# Fitting a nanobody to a DUF3768 domain

Covering a protein surface strips water from it, which is favorable for nonpolar side chains but costly for polar groups that find no new partner. The site considered here, on a DUF3768 domain-containing protein from Hyphomicrobiales, presented both kinds of chemistry across its strands, helices and loops. The binder was a 115-residue nanobody.

Target sequence: MKHENTKVIKLNDAFRTSMVGGSYVLTSGIAALSPADLGAVMHKVRTFDAFTEDDDTEGEHECGSFEHNGVQIVWKIDYYDRQIEWHADPEDPETSRVLTIMLASEY

Starting nanobody: QVQLVESGGGLVQAGGSLRLSCAASGFPSPIIQIYWYRQAPGKEREWVAAISPRKVITEYADSVKGRFTISRDNAKNTVYLQMNSLKPEDTAVYYCYVPDNGEYWGQGTQVTVSA

In silico complex, binder last:
Amino acid sequence: MKHENTKVIKLNDAFRTSMVGGSYVLTSGIAALSPADLGAVMHKVRTFDAFTEDDDTEGEHECGSFEHNGVQIVWKIDYYDRQIEWHADPEDPETSRVLTIMLASEY
Amino acid sequence: QVQLVESGGGLVQAGGSLRLSCAASGFPSPIIQIYWYRQAPGKEREWVAAISPRKVITEYADSVKGRFTISRDNAKNTVYLQMNSLKPEDTAVYYCYVPDNGEYWGQGTQVTVSA
Repeated sequence: MKHENTKVIKLNDAFRTSMVGGSYVLTSGIAALSPADLGAVMHKVRTFDAFTEDDDTEGEHECGSFEHNGVQIVWKIDYYDRQIEWHADPEDPETSRVLTIMLASEY
Repeated sequence: QVQLVESGGGLVQAGGSLRLSCAASGFPSPIIQIYWYRQAPGKEREWVAAISPRKVITEYADSVKGRFTISRDNAKNTVYLQMNSLKPEDTAVYYCYVPDNGEYWGQGTQVTVSA
């Protein structure tokens, strides 16, 4: 049921929009963007609202994609324990969220 | 309070070496990846190197491959940038960066390479 994922959606949206409560990772293709392009990409990730079932298959707002200056960008959230060793439950308050931003070619 | 503090910059002759340090503190979560950037006078900031200790992955910009090495001291929560075979074009302010918590940048450390 769609509303049964509401807590996970809120946690993922809060993390992505505030950049607080977890860690971000930029692949080399993203890190190498110009300062203007990197800033724009980060802004588009924080303000992203174009979720589709193709990208966000579980409907939990944990993955998305968009185009920036002709380049397809992908971002995704993964859930880990505090040591960043094993996957963890997205609703566990001890879970560390990791948002990775990458070029689609780097996925 | 989240802080990134760079140190180790200075004046060095071409062909010489320097080691930069980035000390991170105040982060609520383990730091997964730290990036080095640099900004030369009159130029935009550019990426230099990144380290991801979870995957033991290091990545470098083409202009520094083979000359710079990024590493991490797990006990001190510190990342190092070892810079060898320095060239005048490496002259810049070097920044460490963590994209967590709203684009945290250090204050920078100046590296000057004389001919």

Every structure and binding outcome below was computed, and none was measured. Residues are numbered sequentially along each chain, not by an antibody convention, and CDR1 to CDR3 are the nanobody's binding loops. All mutations were in the nanobody. Each variant was built on the baseline, the best design up to that point, and its mutations were discarded unless it replaced that baseline.

## Serine 29 to isoleucine, glutamine 33 to phenylalanine, arginine 54 to methionine

In CDR1, Ser29 grazed target residues Gly21 to Ser23, and Gln33 grazed target Val25 and Leu26. Arg54 in CDR2 lay against target Tyr80 and Ile84. Relative to the baseline, predicted binding deteriorated sharply. The complex could not be modelled reliably, and no single one of these nonpolar substitutions could be blamed.

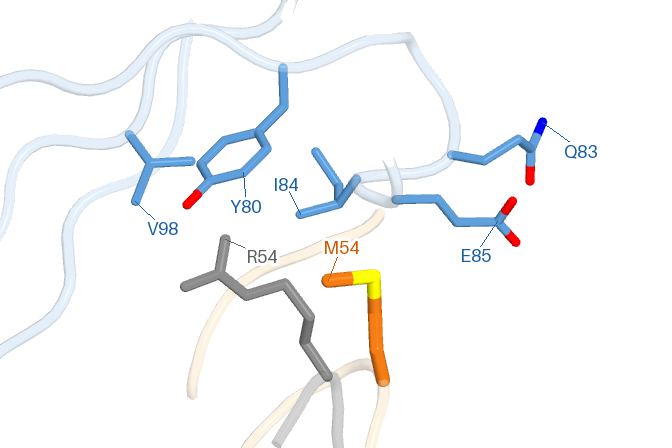
Arginine 54 to methionine, overlaid on the earlier pose near target Tyr80 and Ile84, with the old side chain gray, the new one orange and target residues blue. Each close-up shows one of several predicted models, with close polar atoms joined by dashes; the text counts only contacts that most of the models share.

## Serine 29 to phenylalanine, asparagine 101 to aspartate, glutamate 103 to glycine

Ser29 lay at the interface edge, while in CDR3 Asn101 brushed target Met19 and Val20, and Glu103 brushed target Met42. Set against the baseline, this variant was a weaker predicted binder. Asp101 formed a main-chain hydrogen bond with target Met19, but neither Phe29 nor Gly103 held a contact. The new bond may have been outweighed by the other changes.

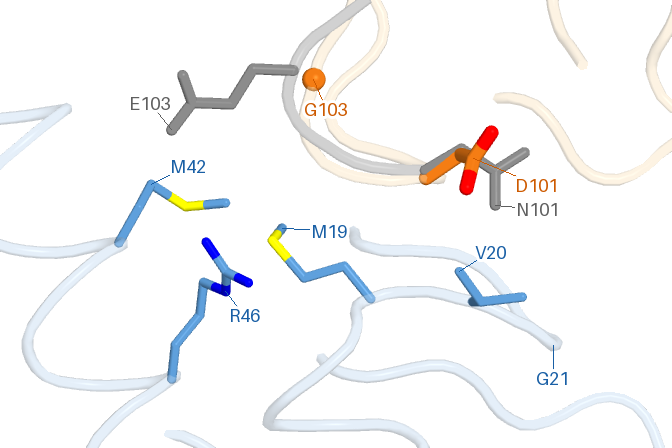
Asparagine 101 to aspartate and glutamate 103 to glycine, near target Met19, Val20 and Met42.

## Proline 99 to tyrosine

Pro99 in CDR3 rested on target Tyr24 and Leu26. Modelled binding was greatly diminished by this mutation, and no dependable pose emerged. Proline is compact and restrains the backbone, so tyrosine may have both crowded the site and loosened the loop.

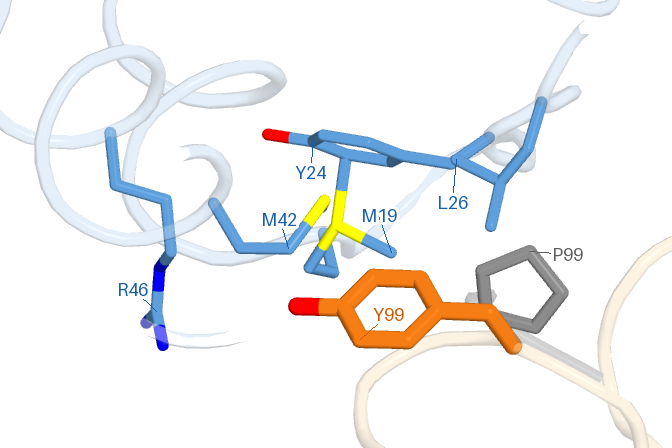
Proline 99 to tyrosine, near target Tyr24 and Leu26.

## Aspartate 100 to glycine, asparagine 101 to aspartate

Asp100 skimmed target Met19, Gly22 and Tyr24, and Asn101 skimmed target Met19 and Val20. When these mutations were introduced, predicted binding improved, and the variant became the baseline. Gly100 made little contact, but Asp101 again bonded to the main chain of target Met19 and now leaned on Val20. Binder Ser29 and Pro30 also settled against target Gly22 and Ile84, respectively. A better-seated CDR3 was a plausible cause, although neither mutation was isolated.

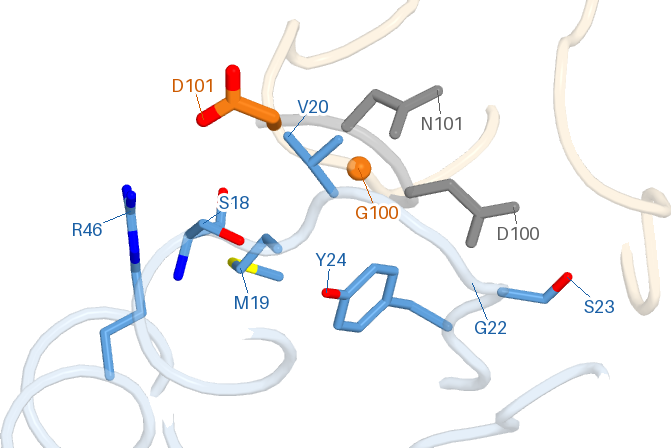
Aspartate 100 to glycine and asparagine 101 to aspartate, near target Met19, Val20 and Tyr24.

## Glutamine 33 to arginine, glycine 100 to asparagine, glutamate 103 to glycine

Gln33 lightly touched target Val25 and Leu26, Gly100 lightly touched target Met19 and Tyr24, and Glu103 had no persistent partner. After these mutations, the nanobody showed a large loss in computed affinity. Its placement was too uncertain to explain why, though a charged arginine beside nonpolar side chains was one possible liability.

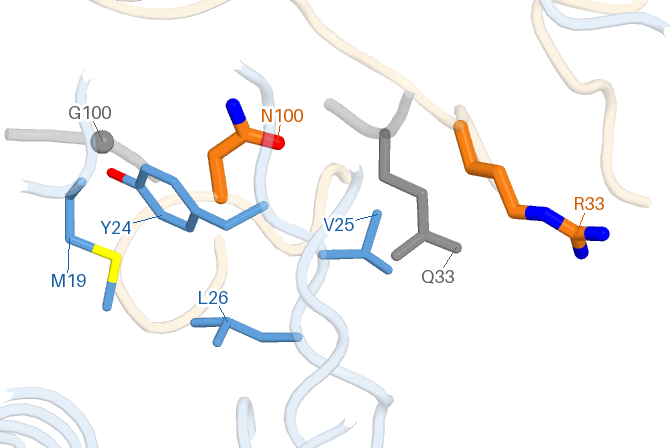
Glutamine 33 to arginine and glycine 100 to asparagine, near target Met19, Tyr24, Val25 and Leu26.

## Proline 30 to threonine, tyrosine 35 to arginine, tyrosine 97 to aspartate

In CDR1, Pro30 made a backbone hydrogen bond to target Ser23 and rested on Ile84. Tyr35 hydrogen-bonded to the backbone of target Leu26 and covered Leu26 and Ala31, while Tyr97 in CDR3 grazed the same leucine. Predicted binding fell far below the baseline, and no trustworthy complex resulted. Replacing aromatic rings with charges around a leucine may have been costly, but the effects could not be separated.

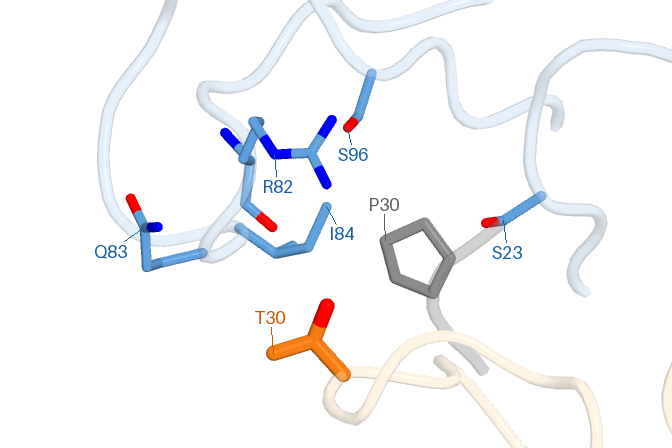
Proline 30 to threonine, overlaid on the earlier pose near target Ser23 and Ile84.

## Tyrosine 35 to glutamine

Tyr35 offered target Leu26 both a ring and a hydrogen bond. The glutamine variant, set against the baseline, was predicted to bind more weakly. Gln35 scarcely reached target Leu26 and Ala31, and binder Asp101 slipped off target Val20. Binder Gln33 took over bonding to the Leu26 backbone, but this apparently could not replace tyrosine's combination of surface and hydroxyl.

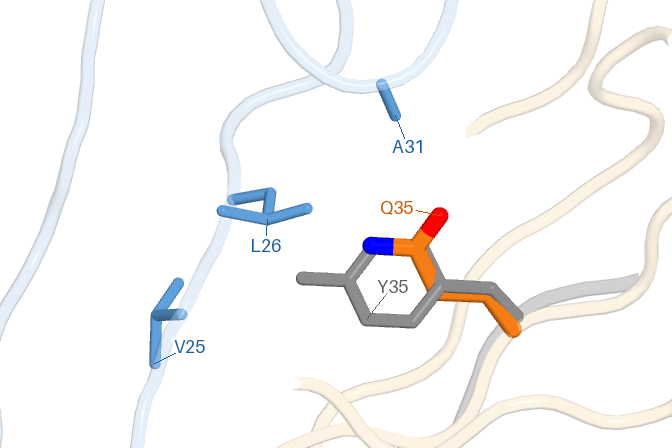
Tyrosine 35 to glutamine, near target Leu26 and Ala31.

## Serine 29 to arginine, aspartate 101 to serine

Ser29 touched target Gly22 and hydrogen-bonded to its backbone, while Asp101 engaged target Met19 and Val20. Modelled binding was essentially unaffected by the pair, so the baseline stood. Arg29 lay along target Gly21 and reached Ser96 with a hydrogen bond. Ser101 touched target Met19 without the main-chain bond, and binder Pro30 lost its bond to target Ser23. Gains and losses may have cancelled.

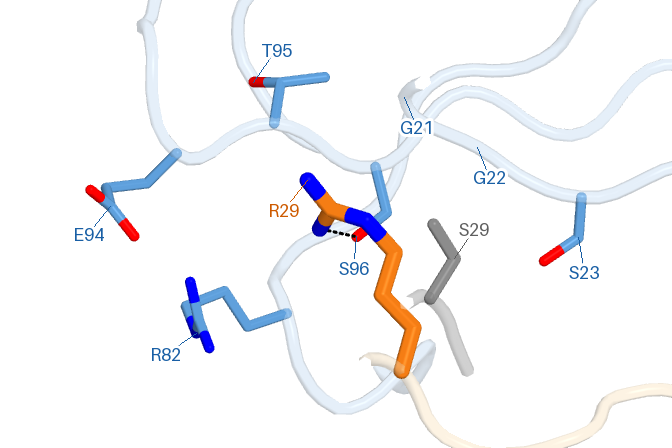
Serine 29 to arginine, near target Gly21, Gly22 and Ser96.

## Tyrosine 35 to phenylalanine, glutamate 59 to lysine

Tyr35 bonded to the backbone of target Leu26, and Glu59 in CDR2 hydrogen-bonded to Ser28 in a target helix. With these mutations, predicted binding weakened greatly. Phe35 preserved the ring contacts without the bond, and Lys59 hardly met target Ser28. Binder Gln33 picked up the Leu26 backbone, but binder Asp101 released target Met19 and Val20. Either mutation's lost hydrogen bonding could have been responsible.

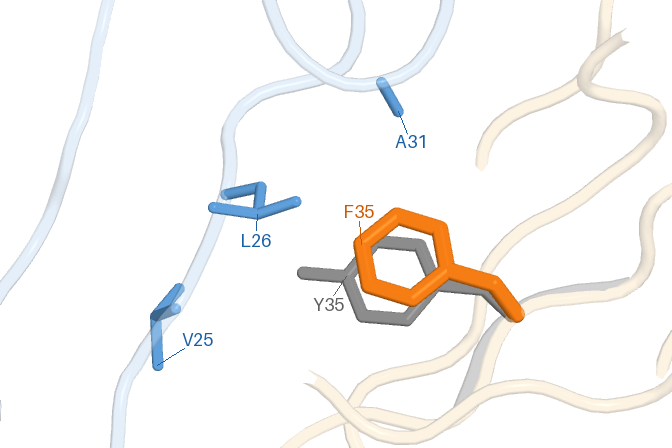
Tyrosine 35 to phenylalanine, near target Val25, Leu26 and Ala31.

## Serine 29 to arginine, glutamine 33 to methionine, serine 52 to aspartate

Ser29 bonded to target Gly22, Gln33 brushed target Val25 and Leu26, and Ser52 in CDR2 had no regular contact. After these mutations, the nanobody showed a gain in predicted affinity, and all were carried forward. Arg29 stretched across target Gly21 and Gly22, Met33 rested on target Val25, and Asp52 remained unengaged. Binder Pro30 traded its bond to target Ser23 for contact with Gln83. Flexible, nonpolar methionine plausibly suited the valine, though it could not be credited alone.

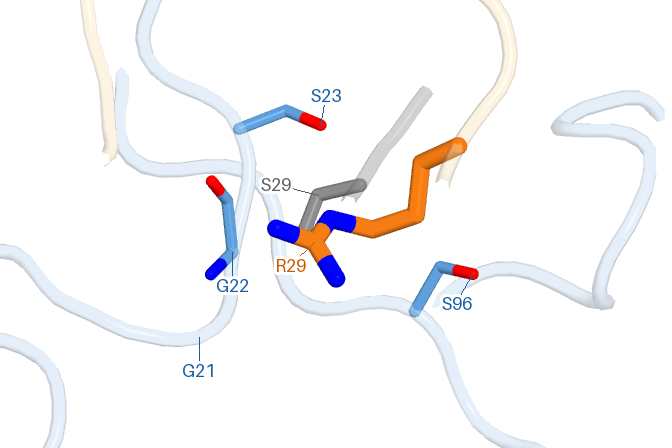
Serine 29 to arginine, near target Gly21 and Gly22.

## Tyrosine 35 to phenylalanine, arginine 54 to threonine

Tyr35 still held target Leu26, while Arg54 lay on target Ile84 and hydrogen-bonded to the backbone of Gln83 and Ile84. Relative to the new baseline, computed binding deteriorated severely, leaving no credible pose. Phenylalanine lacks the hydroxyl and threonine lacks arginine's reach, so both backbone attachments were probably lost.

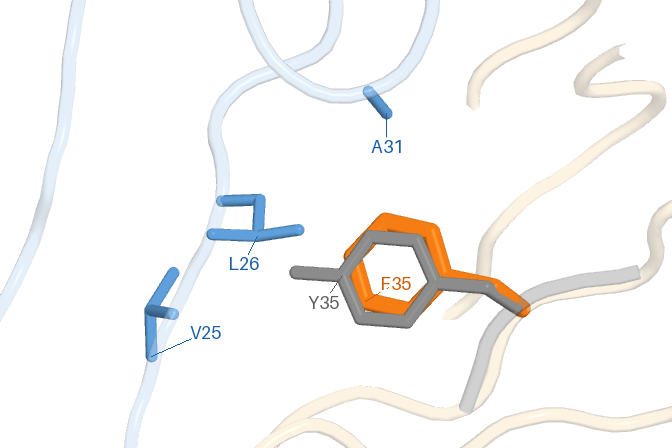
Tyrosine 35 to phenylalanine, overlaid on the earlier pose near target Leu26 and Ala31.

## Proline 28 to threonine, arginine 29 to serine, glycine 100 to aspartate

Pro28 in CDR1 had no lasting contact, Arg29 covered target Gly21 and Gly22, and Gly100 grazed target Met19 and Tyr24. This variant was a weaker predicted binder than the baseline. None of the new residues made more than a glancing contact. Binder Pro30 regained target Ser23 but left Gln83, and binder Glu59 no longer pressed on target Ser28. A looser CDR1 may have contributed.

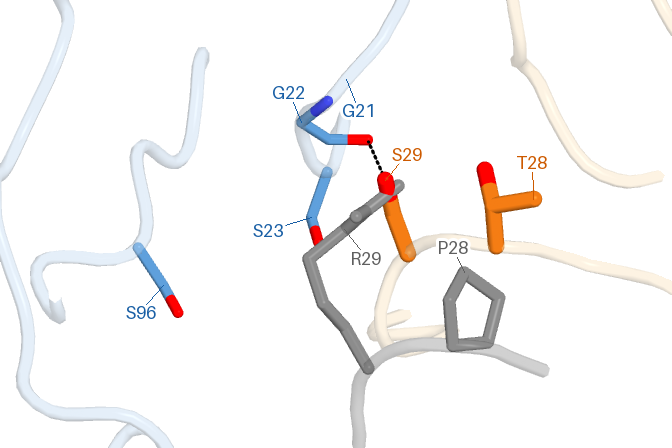
Proline 28 to threonine and arginine 29 to serine, near target Gly21, Gly22 and Ser23.

## Glycine 100 to aspartate

Gly100 only skimmed target Met19 and Tyr24. Modelled binding was enhanced by restoring aspartate, and this variant became the baseline. Asp100 sat against target Ser23 and hydrogen-bonded to it. Further bonds appeared from the binder's Pro28 backbone to target Arg82, from Arg29 to target Ser96, and between the main chains of Pro99 and target Tyr24. The starting design's Asp100 had made only slight contact, so its value apparently depended on the mutations acquired since.

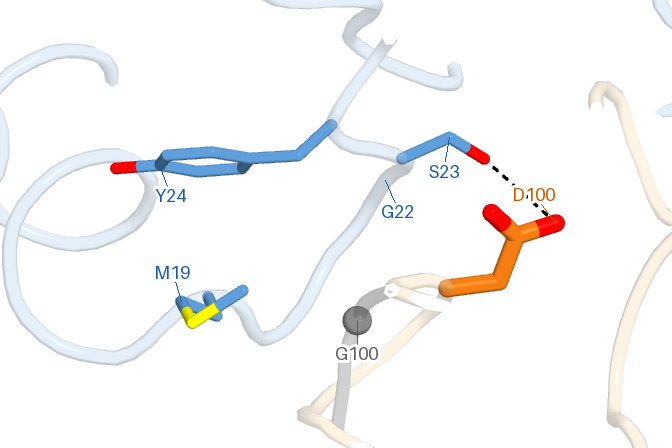
Glycine 100 to aspartate, near target Ser23 and Tyr24.

## Arginine 29 to phenylalanine

Arg29 lay on target Gly21 and bonded to Ser96. When phenylalanine was introduced, predicted binding weakened markedly. The ring found no stable partner, and binder Asp101 lost its main-chain bond to target Met19. This patch of glycines and serines probably offered little to a rigid, nonpolar side chain.

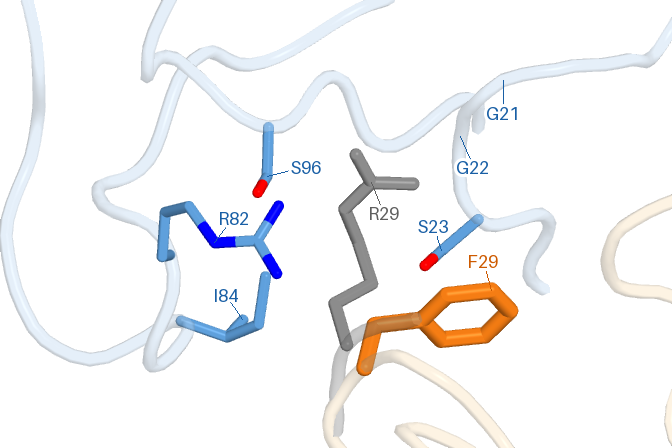
Arginine 29 to phenylalanine, near target Gly21 and Ser96.

## Proline 99 to leucine, aspartate 100 to arginine, aspartate 101 to methionine

Pro99 bonded to target Tyr24, Asp100 to target Ser23, and Asp101 to the backbone of target Met19, Gly21 and Gly22. After these mutations, the nanobody showed a large loss in predicted affinity. Leu99 kept its bond and spread onto target Leu26 and Met42, but Arg100 merely touched target Ser23, and Met101 retained only the Gly22 bond. Binder Pro28 and Gly102 also lost their bonds to target Arg82 and Met19. Extra nonpolar contact apparently could not repay the broken polar network.

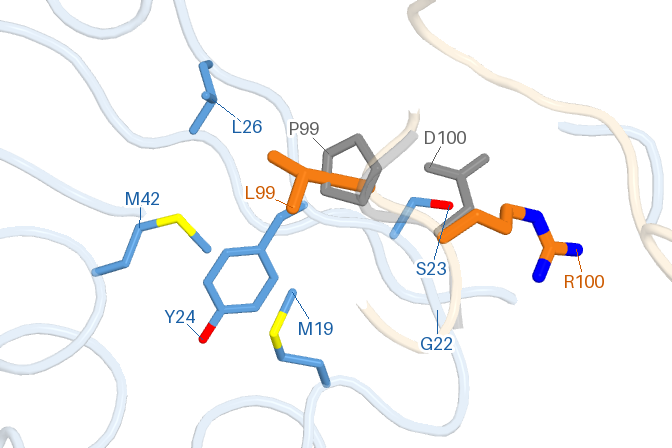
Proline 99 to leucine and aspartate 100 to arginine, near target Ser23, Tyr24, Leu26 and Met42.

## Isoleucine 32 to threonine, arginine 54 to tyrosine

Ile32 in CDR1 nestled among target Ser23, Val25, Ile84 and Val98, while Arg54 rested on target Ile84 and bonded to its backbone. Relative to the baseline, predicted binding deteriorated. Thr32 stayed on target Val25 and bonded to Ser23, but Tyr54 only brushed target Gln83. Both positions had let go of target Ile84, a likely source of the loss.

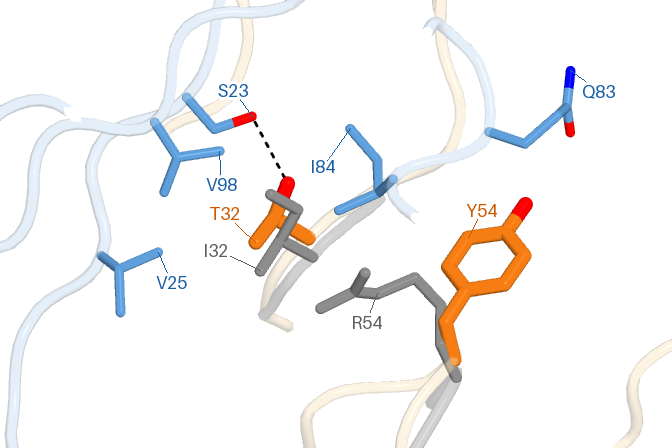
Isoleucine 32 to threonine and arginine 54 to tyrosine, near target Ser23, Val25, Gln83 and Ile84.

## Tyrosine 97 to phenylalanine

Tyr97 made slight contact with target Leu26 and Met42. The variant, set against the baseline, was a weaker binder in the model. Phe97 still grazed target Leu26, and binder Asp101 added a bond to target Gly22, but binder Pro28 and Arg29 lost their bonds to target Arg82 and Ser96. The local contacts did not explain these distant changes.

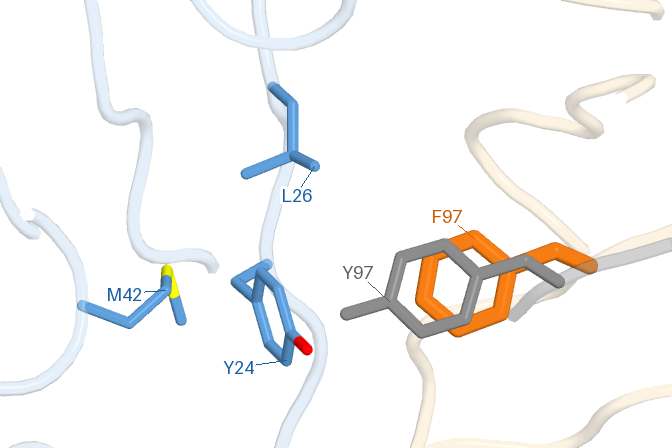
Tyrosine 97 to phenylalanine, near target Leu26 and Met42.

## Tyrosine 35 to phenylalanine

Tyr35 covered target Leu26 and Ala31 and bonded to the Leu26 backbone. Computed binding was greatly diminished by this mutation alone, and the nanobody could not be placed with confidence. Only the hydroxyl had been removed, which suggested that its hydrogen bond helped fix the pose.

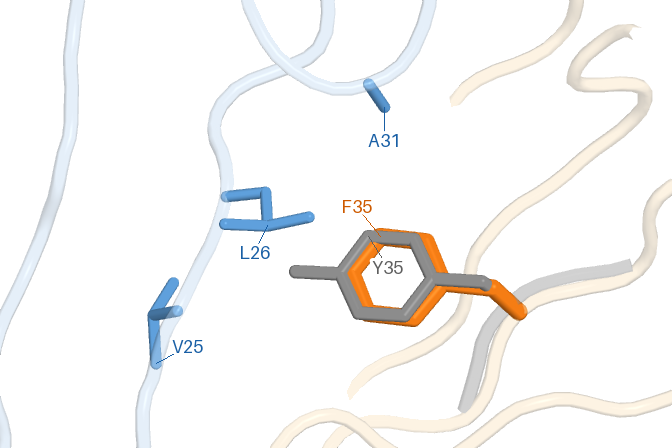
Tyrosine 35 to phenylalanine, superimposed on the earlier pose beside target Val25, Leu26 and Ala31.

## Tyrosine 35 to leucine

Tyr35 again supplied the ring and hydroxyl facing target Leu26. With leucine in its place, predicted binding weakened drastically. The pose shifted, leaving Leu35 in faint contact with target Leu26, Ala31 and Leu38. Binder Met33 reached target Leu26 and binder Asp101 formed a salt bridge with target Arg46, but Pro28 and Arg29 lost their hold. Nonpolar character alone seemed insufficient here.

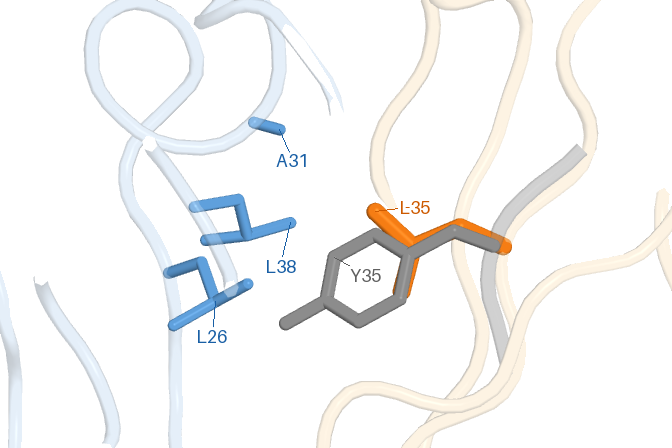
Tyrosine 35 to leucine, with the old binder overlaid on the new pose near target Leu26, Ala31 and Leu38.

## The resulting design

The best design was the variant that restored Asp100 alone. It differed from the start by serine 29 to arginine, glutamine 33 to methionine, serine 52 to aspartate and asparagine 101 to aspartate. It was predicted to bind far better than the start, with a confidently modelled interface.

Final nanobody: QVQLVESGGGLVQAGGSLRLSCAASGFPRPIIMIYWYRQAPGKEREWVAAIDPRKVITEYADSVKGRFTISRDNAKNTVYLQMNSLKPEDTAVYYCYVPDDGEYWGQGTQVTVSA

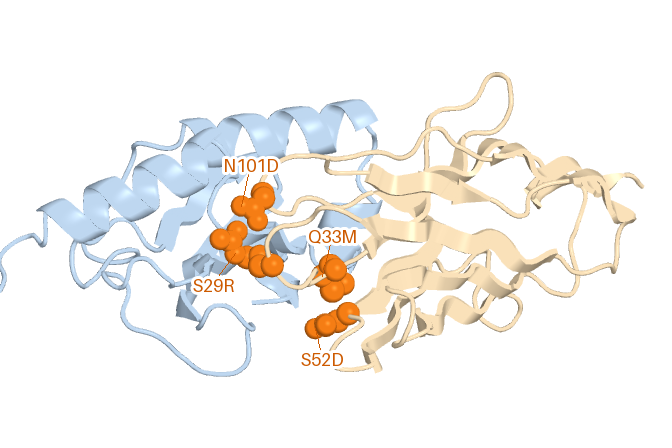
The whole final complex, with the target pale blue, the binder pale orange and side chains that differ from the start as orange spheres.

## What the target asked of a binder

The predictions favored hydrogen bonds to the target's backbone, flanked by close nonpolar contact. Binder Tyr35 was the clearest case, since glutamine, phenylalanine and leucine each lowered predicted binding at target Leu26. In CDR3, the preferred arrangement was a compact Pro99 against target Tyr24, followed by Asp100 and Asp101 along target residues Met19 to Ser23. Position 29 favored the long, polar arginine over phenylalanine, and Tyr97 was better left with its hydroxyl.

On weaker evidence from combined mutations, the predictions favored nonpolar Ile32 and Met33 over target Val25, and Arg54 reaching target Ile84. Framework residues Tyr37, Glu44 and Trp47 met the target's helical surface from Ser28 to Pro35, but were never varied. The changes to avoid were aromatic bulk at binder positions 29 and 99, and any exchange of an established backbone hydrogen bond for nonpolar surface alone.